Reading how a nanobody grips a RecX family regulator

The target is a RecX family transcriptional regulator from Oenococcus oeni, and the chain used here may be one domain of it. The binder is a nanobody of 126 residues. Both are numbered sequentially along the chains shown. Nothing here was tested at the bench: structures and binding effects alike are computed by models.

Target sequence: RLKDEKYLDDKIYAENFVRTQANLQAAGPLVISQKLKLVGIPNTDIEAALAVYETNDQMENALSLAEKYQKHYSKNSIIKQKQKINQALYTKGYDSDLIKATIDKLVFEEDNKQQLE

Starting nanobody: QVQLQESGGGLVMTGGSLRLSCAVSGRTSSISVMAWFRQAPGKEREFVSGMSLKHGFTYSADSVKDRFTISRDKTKNTVYLQMNSLKPEDTAVYYCAAMEYYIIGSVYNPGDYDYWGQGTQVTVSS

The predicted pose of the binder on its target:
Amino acid sequence: RLKDEKYLDDKIYAENFVRTQANLQAAGPLVISQKLKLVGIPNTDIEAALAVYETNDQMENALSLAEKYQKHYSKNSIIKQKQKINQALYTKGYDSDLIKATIDKLVFEEDNKQQLE
Amino acid sequence: QVQLQESGGGLVMTGGSLRLSCAVSGRTSSISVMAWFRQAPGKEREFVSGMSLKHGFTYSADSVKDRFTISRDKTKNTVYLQMNSLKPEDTAVYYCAAMEYYIIGSVYNPGDYDYWGQGTQVTVSS
């Protein structure tokens, strides 16, 4: 909003944007923050809006994405699957600690293709 | 259709424990979140504890998070609420609820739940 004089409008916009990005795009908080900064939302309003996107919801989204990526890369070795999933989650805007926790919760079978590389 | 059936309510003394069960039947594969709500006389229905069924993440109201634990048995399609250190203010009808499609930020809102049980009474005497 180019001429917004009310802080409430920025707060409402930011919160709705967070909910939309999290629910429709499964975007991580770093990408959401970047996009809000680009449209001029103050950092304090960004931080407040991101509070609605609590860690368990971020983990739910990240893990759901990771499971889809795992299926997509199922022909790769387990090591390569983890590398590709890590990069994909990073691109979606999840931080490194959350990505590590997400990958640690994935189930990998011991007889996967990594032995055939 | 999904059916929810609560059990395990009853009368218990202050400081006691109860374990509530919610048996889920019908088209259970579409359920993404299970939660417990409660309603005391003269009050609005309030969130107690919830769980995402896909990955098992849990949510709790601040007033109960140190005393109540939500869990599930995947093999029995049953969700539990372990209630410890019960207080008279925990007296209420407890409801099991289910949500088909999880919406981030909606776990606490009773209006976002699609299915409800009939409730089980918990009474905590002093």
């Amino acid at each position: 909003r180019l001429k917004d004089e009310k802080y409430l409008d920025d707060k409402i916009y930011a919160e709705n944007f967070v909910r939309t990005q999290a629910n429709l795009q499964a975007a991580g908080p770093l990408v959401i923050s970047q996009k809000l900064k680009l449209v001029g939302i103050p950092n304090t309003d960004i931080e407040a809006a991101l509070a609605v996107y609590e860690t368990n919801d971020q983990m739910e989204n990240a893990l759901s994405l990771a499971e889809k990526y795992q299926k997509h890369y199922s022909k790769n070795s387990i090591i390569k699957q983890k590398q590709k999933i890590n990069q994909a989650l990073y691109t979606k805007g999840y931080d490194s600690d959350l990505i590590k926790a997400t990958i640690d919760k994935l189930v990998f079978e011991e007889d996967n293709k990594q032995q055939l590389e | 259709q999904v059916q929810l059936q609560e059990s395990g309510g009853g009368l218990v003394m202050t400081g006691g424990s109860l374990r509530l069960s919610c048996a889920v039947s019908g088209r259970t594969s579409s359920i993404s979140v299970m939660a417990w709500f409660r309603q005391a006389p003269g009050k609005e229905r309030e969130f107690v504890s919830g769980m995402s069924l896909k990955h098992g993440f849990t949510y709790s109201a601040d007033s109960v998070k140190d005393r109540f634990t939500i869990s599930r048995d995947k093999t029995k399609n049953t969700v539990y609420l372990q209630m410890n250190s019960l207080k008279p203010e925990d007296t209420a009808v407890y409801y099991c609820a289910a949500m088909e499609y999880y919406i981030i930020g909606s776990v606490y809102n009773p209006g976002d739940y699609d299915y409800w049980g009939q409730g089980t009474q918990v009474t905590v005497s002093s």

The starting design sits mainly on helical surface of the target, using its second and third binding loops, CDR2 and CDR3. In CDR2, the binder's K54 hydrogen-bonds to the target's S64 and forms a salt bridge with its E67. H55 hydrogen-bonds to the target's E60 and E67, and F57 packs against N56, M59, E60 and K105. Y59 reaches the target's D57, with N56 and E54 beside it. In CDR3, the binder's I104 nestles among the target's A22, N23, Y53 and D57, while Y102 and Y108 hydrogen-bond to D57 and E54. This design is the first baseline. Each mutant is compared with the current baseline, and takes its place only if it is predicted to bind better.

What happens when two CDR3 residues swap character, I103S and V107Y? In the baseline, the binder's I103 only grazes the target's N23, and V107 makes no steady contact. The pair is predicted to be beneficial, so this mutant becomes the baseline. S103 now hydrogen-bonds to the target's N23, and Y107 packs against E54 and hydrogen-bonds to it, taking over from the binder's Y108. The likely reason is that polar groups suit these polar target residues better than aliphatic ones, though the two replacements are not separated.

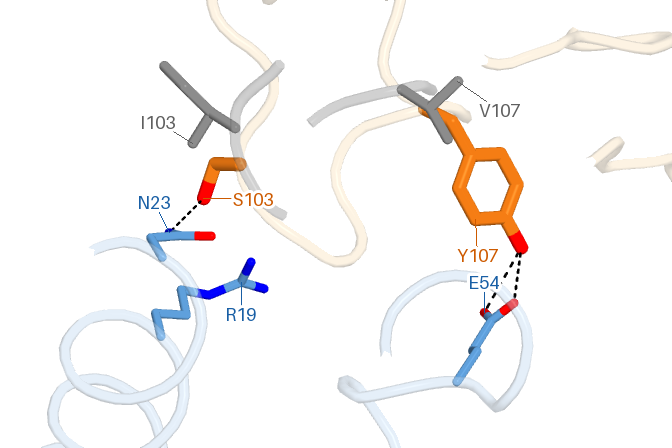
I103S and V107Y beside the target's R19, N23 and E54, with the old side chains gray, the new ones orange and the target's residues blue. Throughout, dashed lines are the polar contacts of just the one model drawn; some don't hold up in repeat predictions, and the text doesn't count them.

Now consider CDR2, with S52L and L53W together. The binder's S52 hydrogen-bonds to the target's E60, while L53 has no steady contact. Would you trade that hydrogen bond for a larger, greasier side chain? Predicted affinity increases, and both replacements are kept in the new baseline. L52 packs against the target's E60, W53 still touches nothing steadily, and the backbone hydrogen bond from the binder's G105 to D57 disappears. Leucine's larger nonpolar surface may help, but its share cannot be told apart from tryptophan's.

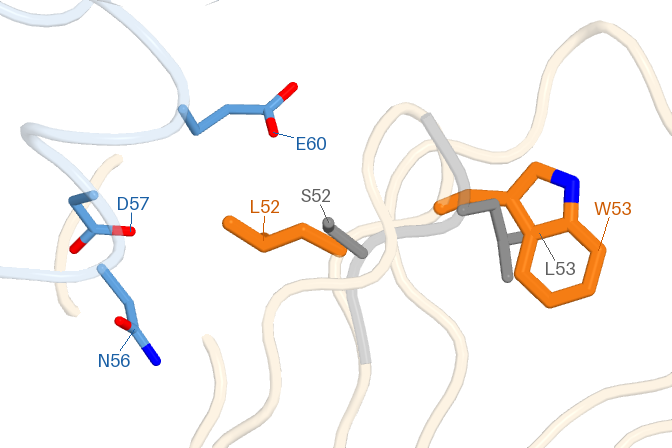
S52L and L53W near the target's N56, D57 and E60.

If a leucine works at 52, might a lysine do better on such an acidic surface? The next mutant combines L52K, S103I and N109D. The baseline's L52 packs against the target's E60, S103 hydrogen-bonds to N23, and N109 makes no steady contact. This mutant is predicted to bind more weakly, and the baseline stays. K52 does form a salt bridge with the target's D57, and I103 packs against R19, but the serine's hydrogen bond to N23 is gone. That loss may contribute; the contacts alone do not settle which replacement hurts.

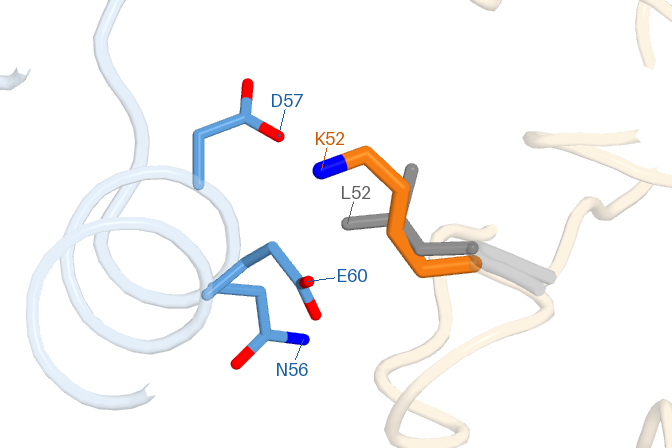
L52K near the target's N56, D57 and E60.

How much does the aromatic pair in CDR2 matter? Take F57H with Y59D. The binder's F57 packs against the target's N56, M59, E60, L63 and K105; Y59 packs on N56 and hydrogen-bonds to both the side chain and the backbone of D57. The double replacement is predicted to be strongly deleterious, and is dropped. The model does not settle on a trustworthy placement, so there are no new contacts to read. One plausible factor is charge: an aspartate at 59 would face the target's acidic D57.

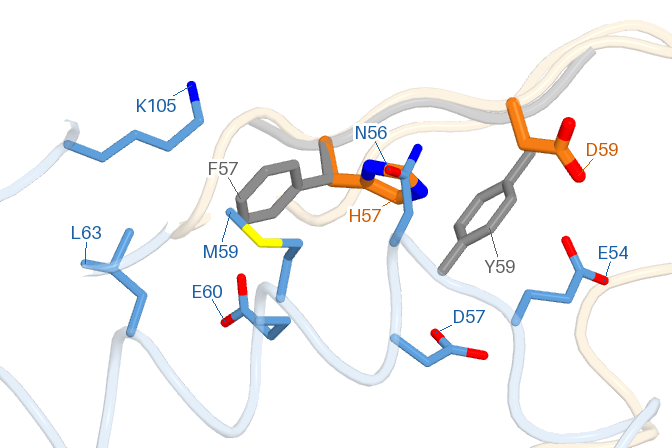
F57H and Y59D laid onto the earlier design's pose, with the target's E54, N56, D57, M59, E60, L63 and K105.

Can a phenylalanine stand in for the binder's H55 if Y59 becomes histidine? H55 packs on the target's E60, L63, S64 and E67 and hydrogen-bonds to E60 and E67, while Y59 holds N56 and D57 as before. For H55F with Y59H, predicted affinity is lower, so the baseline is unchanged. F55 keeps all the packing but loses both hydrogen bonds, and H59 turns toward the target's E54 while still bonding to D57. Phenylalanine has no polar group to offer the two glutamates, which probably costs something, but Y59H changes too.

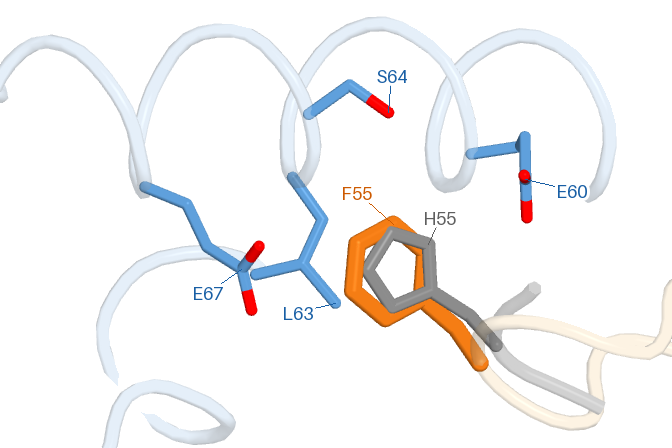
H55F beside the target's E60, L63, S64 and E67.

Suppose H55F is paired instead with Y59F, which keeps the aromatic ring at 59 and removes only the hydroxyl. The same contacts are at stake: the binder's H55 with the target's E60, L63, S64 and E67, and Y59 with N56 and D57. Is this gentler? The combination is predicted to diminish binding greatly, and is not carried forward. No dependable pose emerges. Both replacements remove hydrogen-bonding groups that faced acidic residues, a likely but unproven cause.

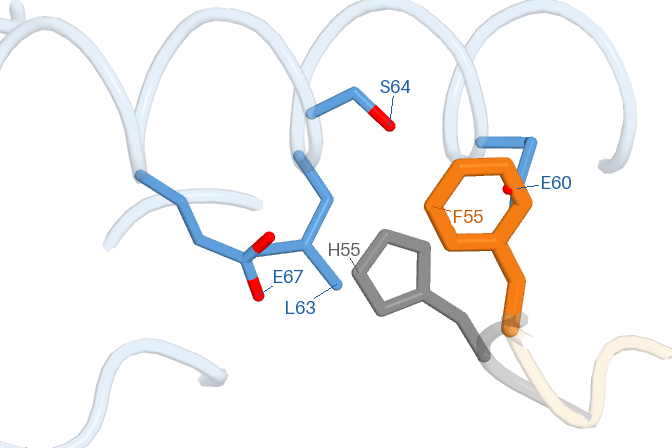
H55F laid onto the earlier design's pose, with the target's E60, L63, S64 and E67.

Y59F can also be joined to a change in CDR3, G105K. The binder's Y59 again packs on the target's N56 and hydrogen-bonds to D57, while G105 lies close to V52 and D57 without a firm contact. Does a positive charge near D57 pay off? Predicted affinity is far lower, and the baseline holds. Again the model offers no reliable pose. A long lysine may simply be too big where glycine fits, though Y59F could share the blame.

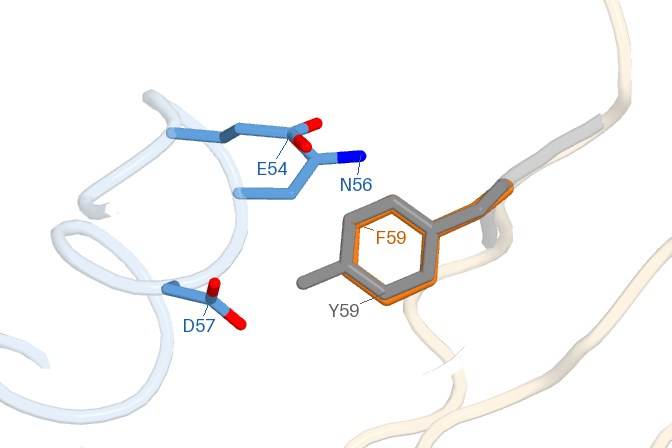
Y59F laid onto the earlier design's pose, with the target's E54, N56 and D57.

What if Y59F comes with a like-for-like charge swap, K54R? The binder's K54 hydrogen-bonds to the target's S64, and Y59 contacts N56 and D57. Together these replacements are predicted to be neutral, so the baseline is kept. R54 forms a salt bridge with the target's E67, and F59 packs against E54, N56 and D57 without the hydrogen bonds. The preserved charge and aromatic ring may explain the tolerance, and Y59F is evidently not ruinous in every setting.

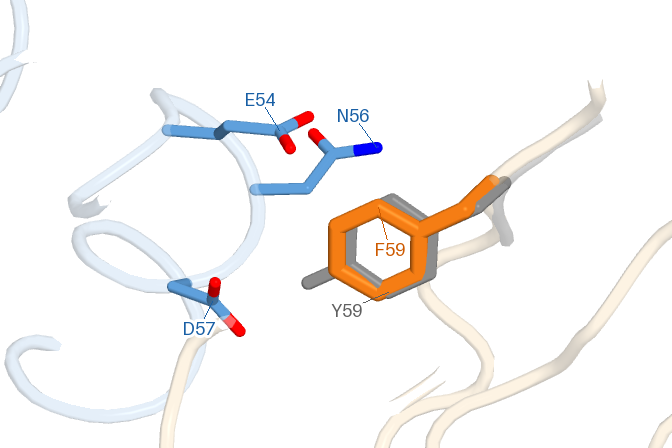
Y59F beside the target's E54, N56 and D57.

Can residues that touch nothing still matter? M99I, Y108K and D112Y all fall in CDR3, and none of the three original side chains has a steady contact with the target. This triple mutant is predicted to bind more tightly and becomes the baseline. The new side chains touch nothing steadily either; the one gain is a backbone hydrogen bond from the binder's G105 to the target's D57. The contacts explain little of the result. Adding a positive charge and removing a negative one may suit an acidic target surface, but that is only a guess.

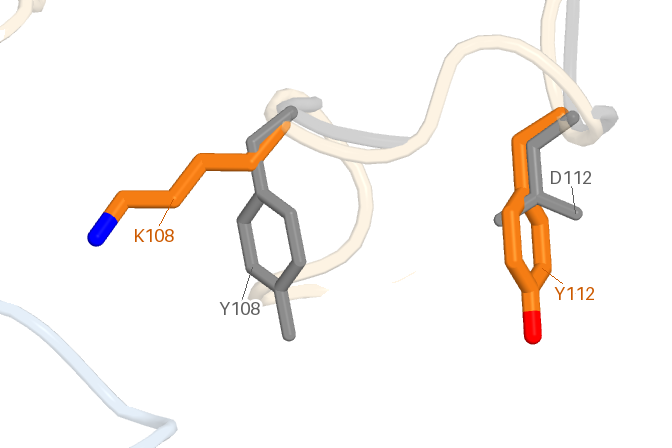
Y108K and D112Y, with no target residue close enough to be drawn.

Next, K54R returns alongside F57N and Y107V. In the baseline, the binder's K54 bonds to the target's S64 and E67, F57 packs across N56, M59, E60, L63 and K105, and Y107 packs on and hydrogen-bonds to E54. Could polar contacts replace the phenylalanine's packing? The mutant is predicted to be deleterious, and the baseline remains. N57 hydrogen-bonds to the target's E60 and K105, R54 keeps the salt bridge with E67, and V107 touches nothing steadily. The binder's K108 now pairs with E54, yet S103 loses N23. Asparagine's small polar side chain probably cannot replace phenylalanine's packing, though losing Y107 may weigh as well.

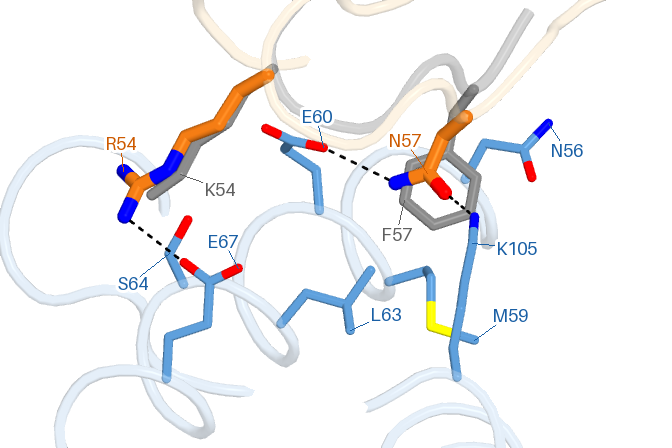
F57N and K54R near the target's N56, M59, E60, L63, S64, E67 and K105.

Would other nonpolar choices serve the two aromatic positions? F57V shrinks one side chain and Y59W enlarges the other. The binder's F57 covers the target's N56, M59, E60, L63 and K105, and Y59 packs on N56 and hydrogen-bonds to D57. Predicted affinity decreases, so neither replacement is kept. V57 and W59 each pack only on the target's N56, and the binder's K54 loses its bond to S64. Valine is likely too small to cover what phenylalanine covers, and W59's lost hydrogen bonds may add to the cost.

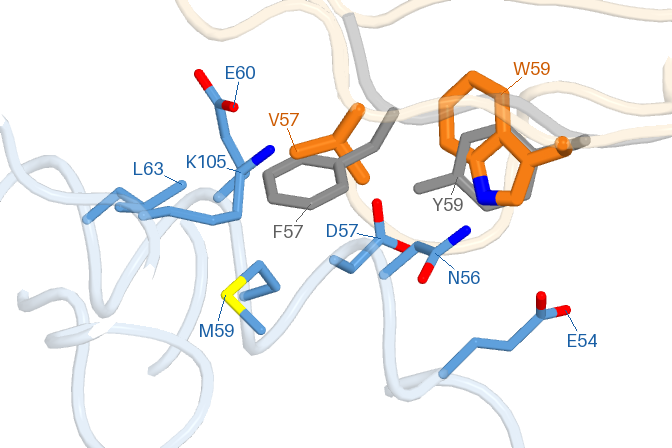
F57V and Y59W beside the target's E54, N56, D57, M59, E60, L63 and K105.

Might a tyrosine at 52 make up for the loss of a histidine at 55? The test is L52Y with H55F. The binder's L52 packs on the target's E60, and H55 combines packing on E60, L63, S64 and E67 with hydrogen bonds to E60 and E67. The pair is predicted to bind more weakly, leaving the baseline in place. Y52 gains packing and a hydrogen bond at the target's D57, but F55 keeps only packing, and the binder's Y59 gives up its packing on N56. The missing histidine hydrogen bonds are one likely cost.

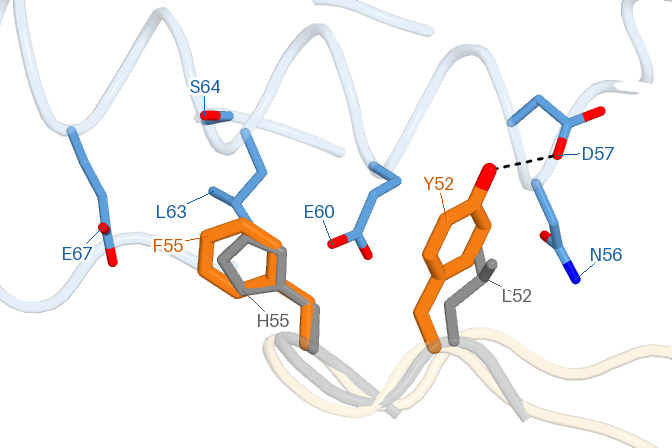
H55F and L52Y near the target's N56, D57, E60, L63, S64 and E67.

Now picture three changes at once: L52P, Y59N and S106Y. The binder's L52 packs on the target's E60, Y59 contacts N56 and D57, and S106 just brushes R19. Does the interface absorb them? The model predicts a large drop in affinity, and the baseline stands. It gives no pose firm enough to interpret. Asparagine lacks tyrosine's aromatic ring, which may matter, but no single replacement can be held responsible.

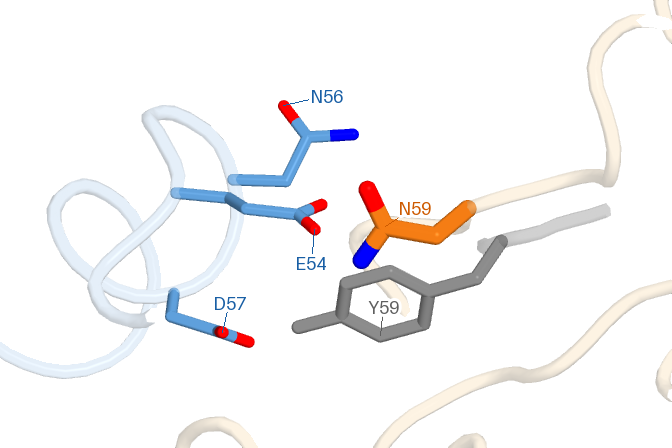
Y59N near the target's E54, N56 and D57.

Leucine is larger than valine, so how does it fare at 57? F57L is joined by G105F. The binder's F57 packs on the target's N56, M59, E60, L63 and K105, and the backbone of G105 hydrogen-bonds to D57. This mutant is predicted to be deleterious and is set aside. L57 still packs on the target's N56, M59 and E60, but not on L63 or K105. F105 packs on R19 and V52, while its backbone bond to D57 is lost. Reduced coverage by the nonaromatic leucine is a plausible part of the cause.

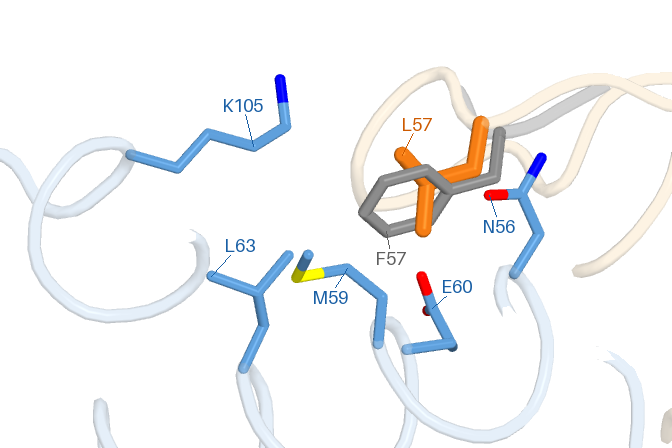
F57L near the target's N56, M59, E60, L63 and K105.

What does the binder's I104 contribute? I104A trims it, and G105N comes along. I104 packs on the target's R19, A22, V52, Y53 and D57, and its backbone hydrogen-bonds to R19 and N23; the backbone of G105 bonds to D57. Binding is predicted to be greatly diminished, and the baseline is retained. The model finds no pose it can stand behind. Alanine is much smaller than isoleucine and would probably fill that site poorly, though G105N is not ruled out.

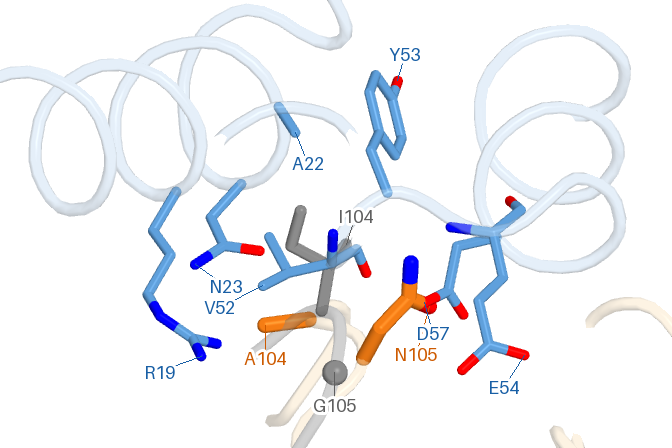
I104A and G105N laid onto the earlier design's pose, with the target's R19, A22, N23, V52, Y53, E54 and D57.

The best design is therefore the baseline set by M99I, Y108K and D112Y, which also carries I103S, V107Y, S52L and L53W. Its predicted affinity is far higher than the starting design's, and its modelled interface is confident.

Final nanobody: QVQLQESGGGLVMTGGSLRLSCAVSGRTSSISVMAWFRQAPGKEREFVSGMLWKHGFTYSADSVKDRFTISRDKTKNTVYLQMNSLKPEDTAVYYCAAIEYYSIGSYKNPGYYDYWGQGTQVTVSS

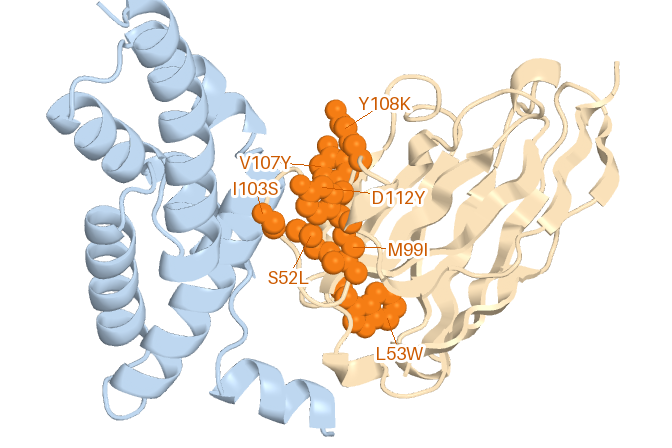
The whole final complex, with the target pale blue, the binder pale orange and the side chains that differ from the start shown as orange spheres.

What does this target want from a binder? The predictions favor a large aromatic side chain at 57, where phenylalanine spans the target's N56, M59, E60, L63 and K105; histidine, asparagine, valine and leucine all appear in weaker mutants, though always with other changes. At 55 they favor histidine, which both packs and hydrogen-bonds near the target's E60 and E67; every mutant with phenylalanine there is predicted to be worse, again never alone. At 59, tyrosine is the safest choice beside N56 and D57. Phenylalanine is tolerated once, with K54R, but not in its other pairings, and a negative charge there looks unwise.

At 54, a positive charge facing the target's E67 is favored, and arginine may serve as well as lysine. At 52, leucine is the best residue seen, while lysine, tyrosine and proline come only in losing combinations. In CDR3, the predictions favor isoleucine at 104 to fill the site around R19, A22, V52, Y53 and D57, glycine at 105, a small polar serine at 103 for N23, and tyrosine at 107 for E54. Lysine, phenylalanine and asparagine at 105 all accompany losses. The surface offers many acidic residues, so positive and hydrogen-bonding groups suit it, but they do not replace packing. Finally, positions without direct contact can still shift the prediction, for reasons the contacts do not reveal.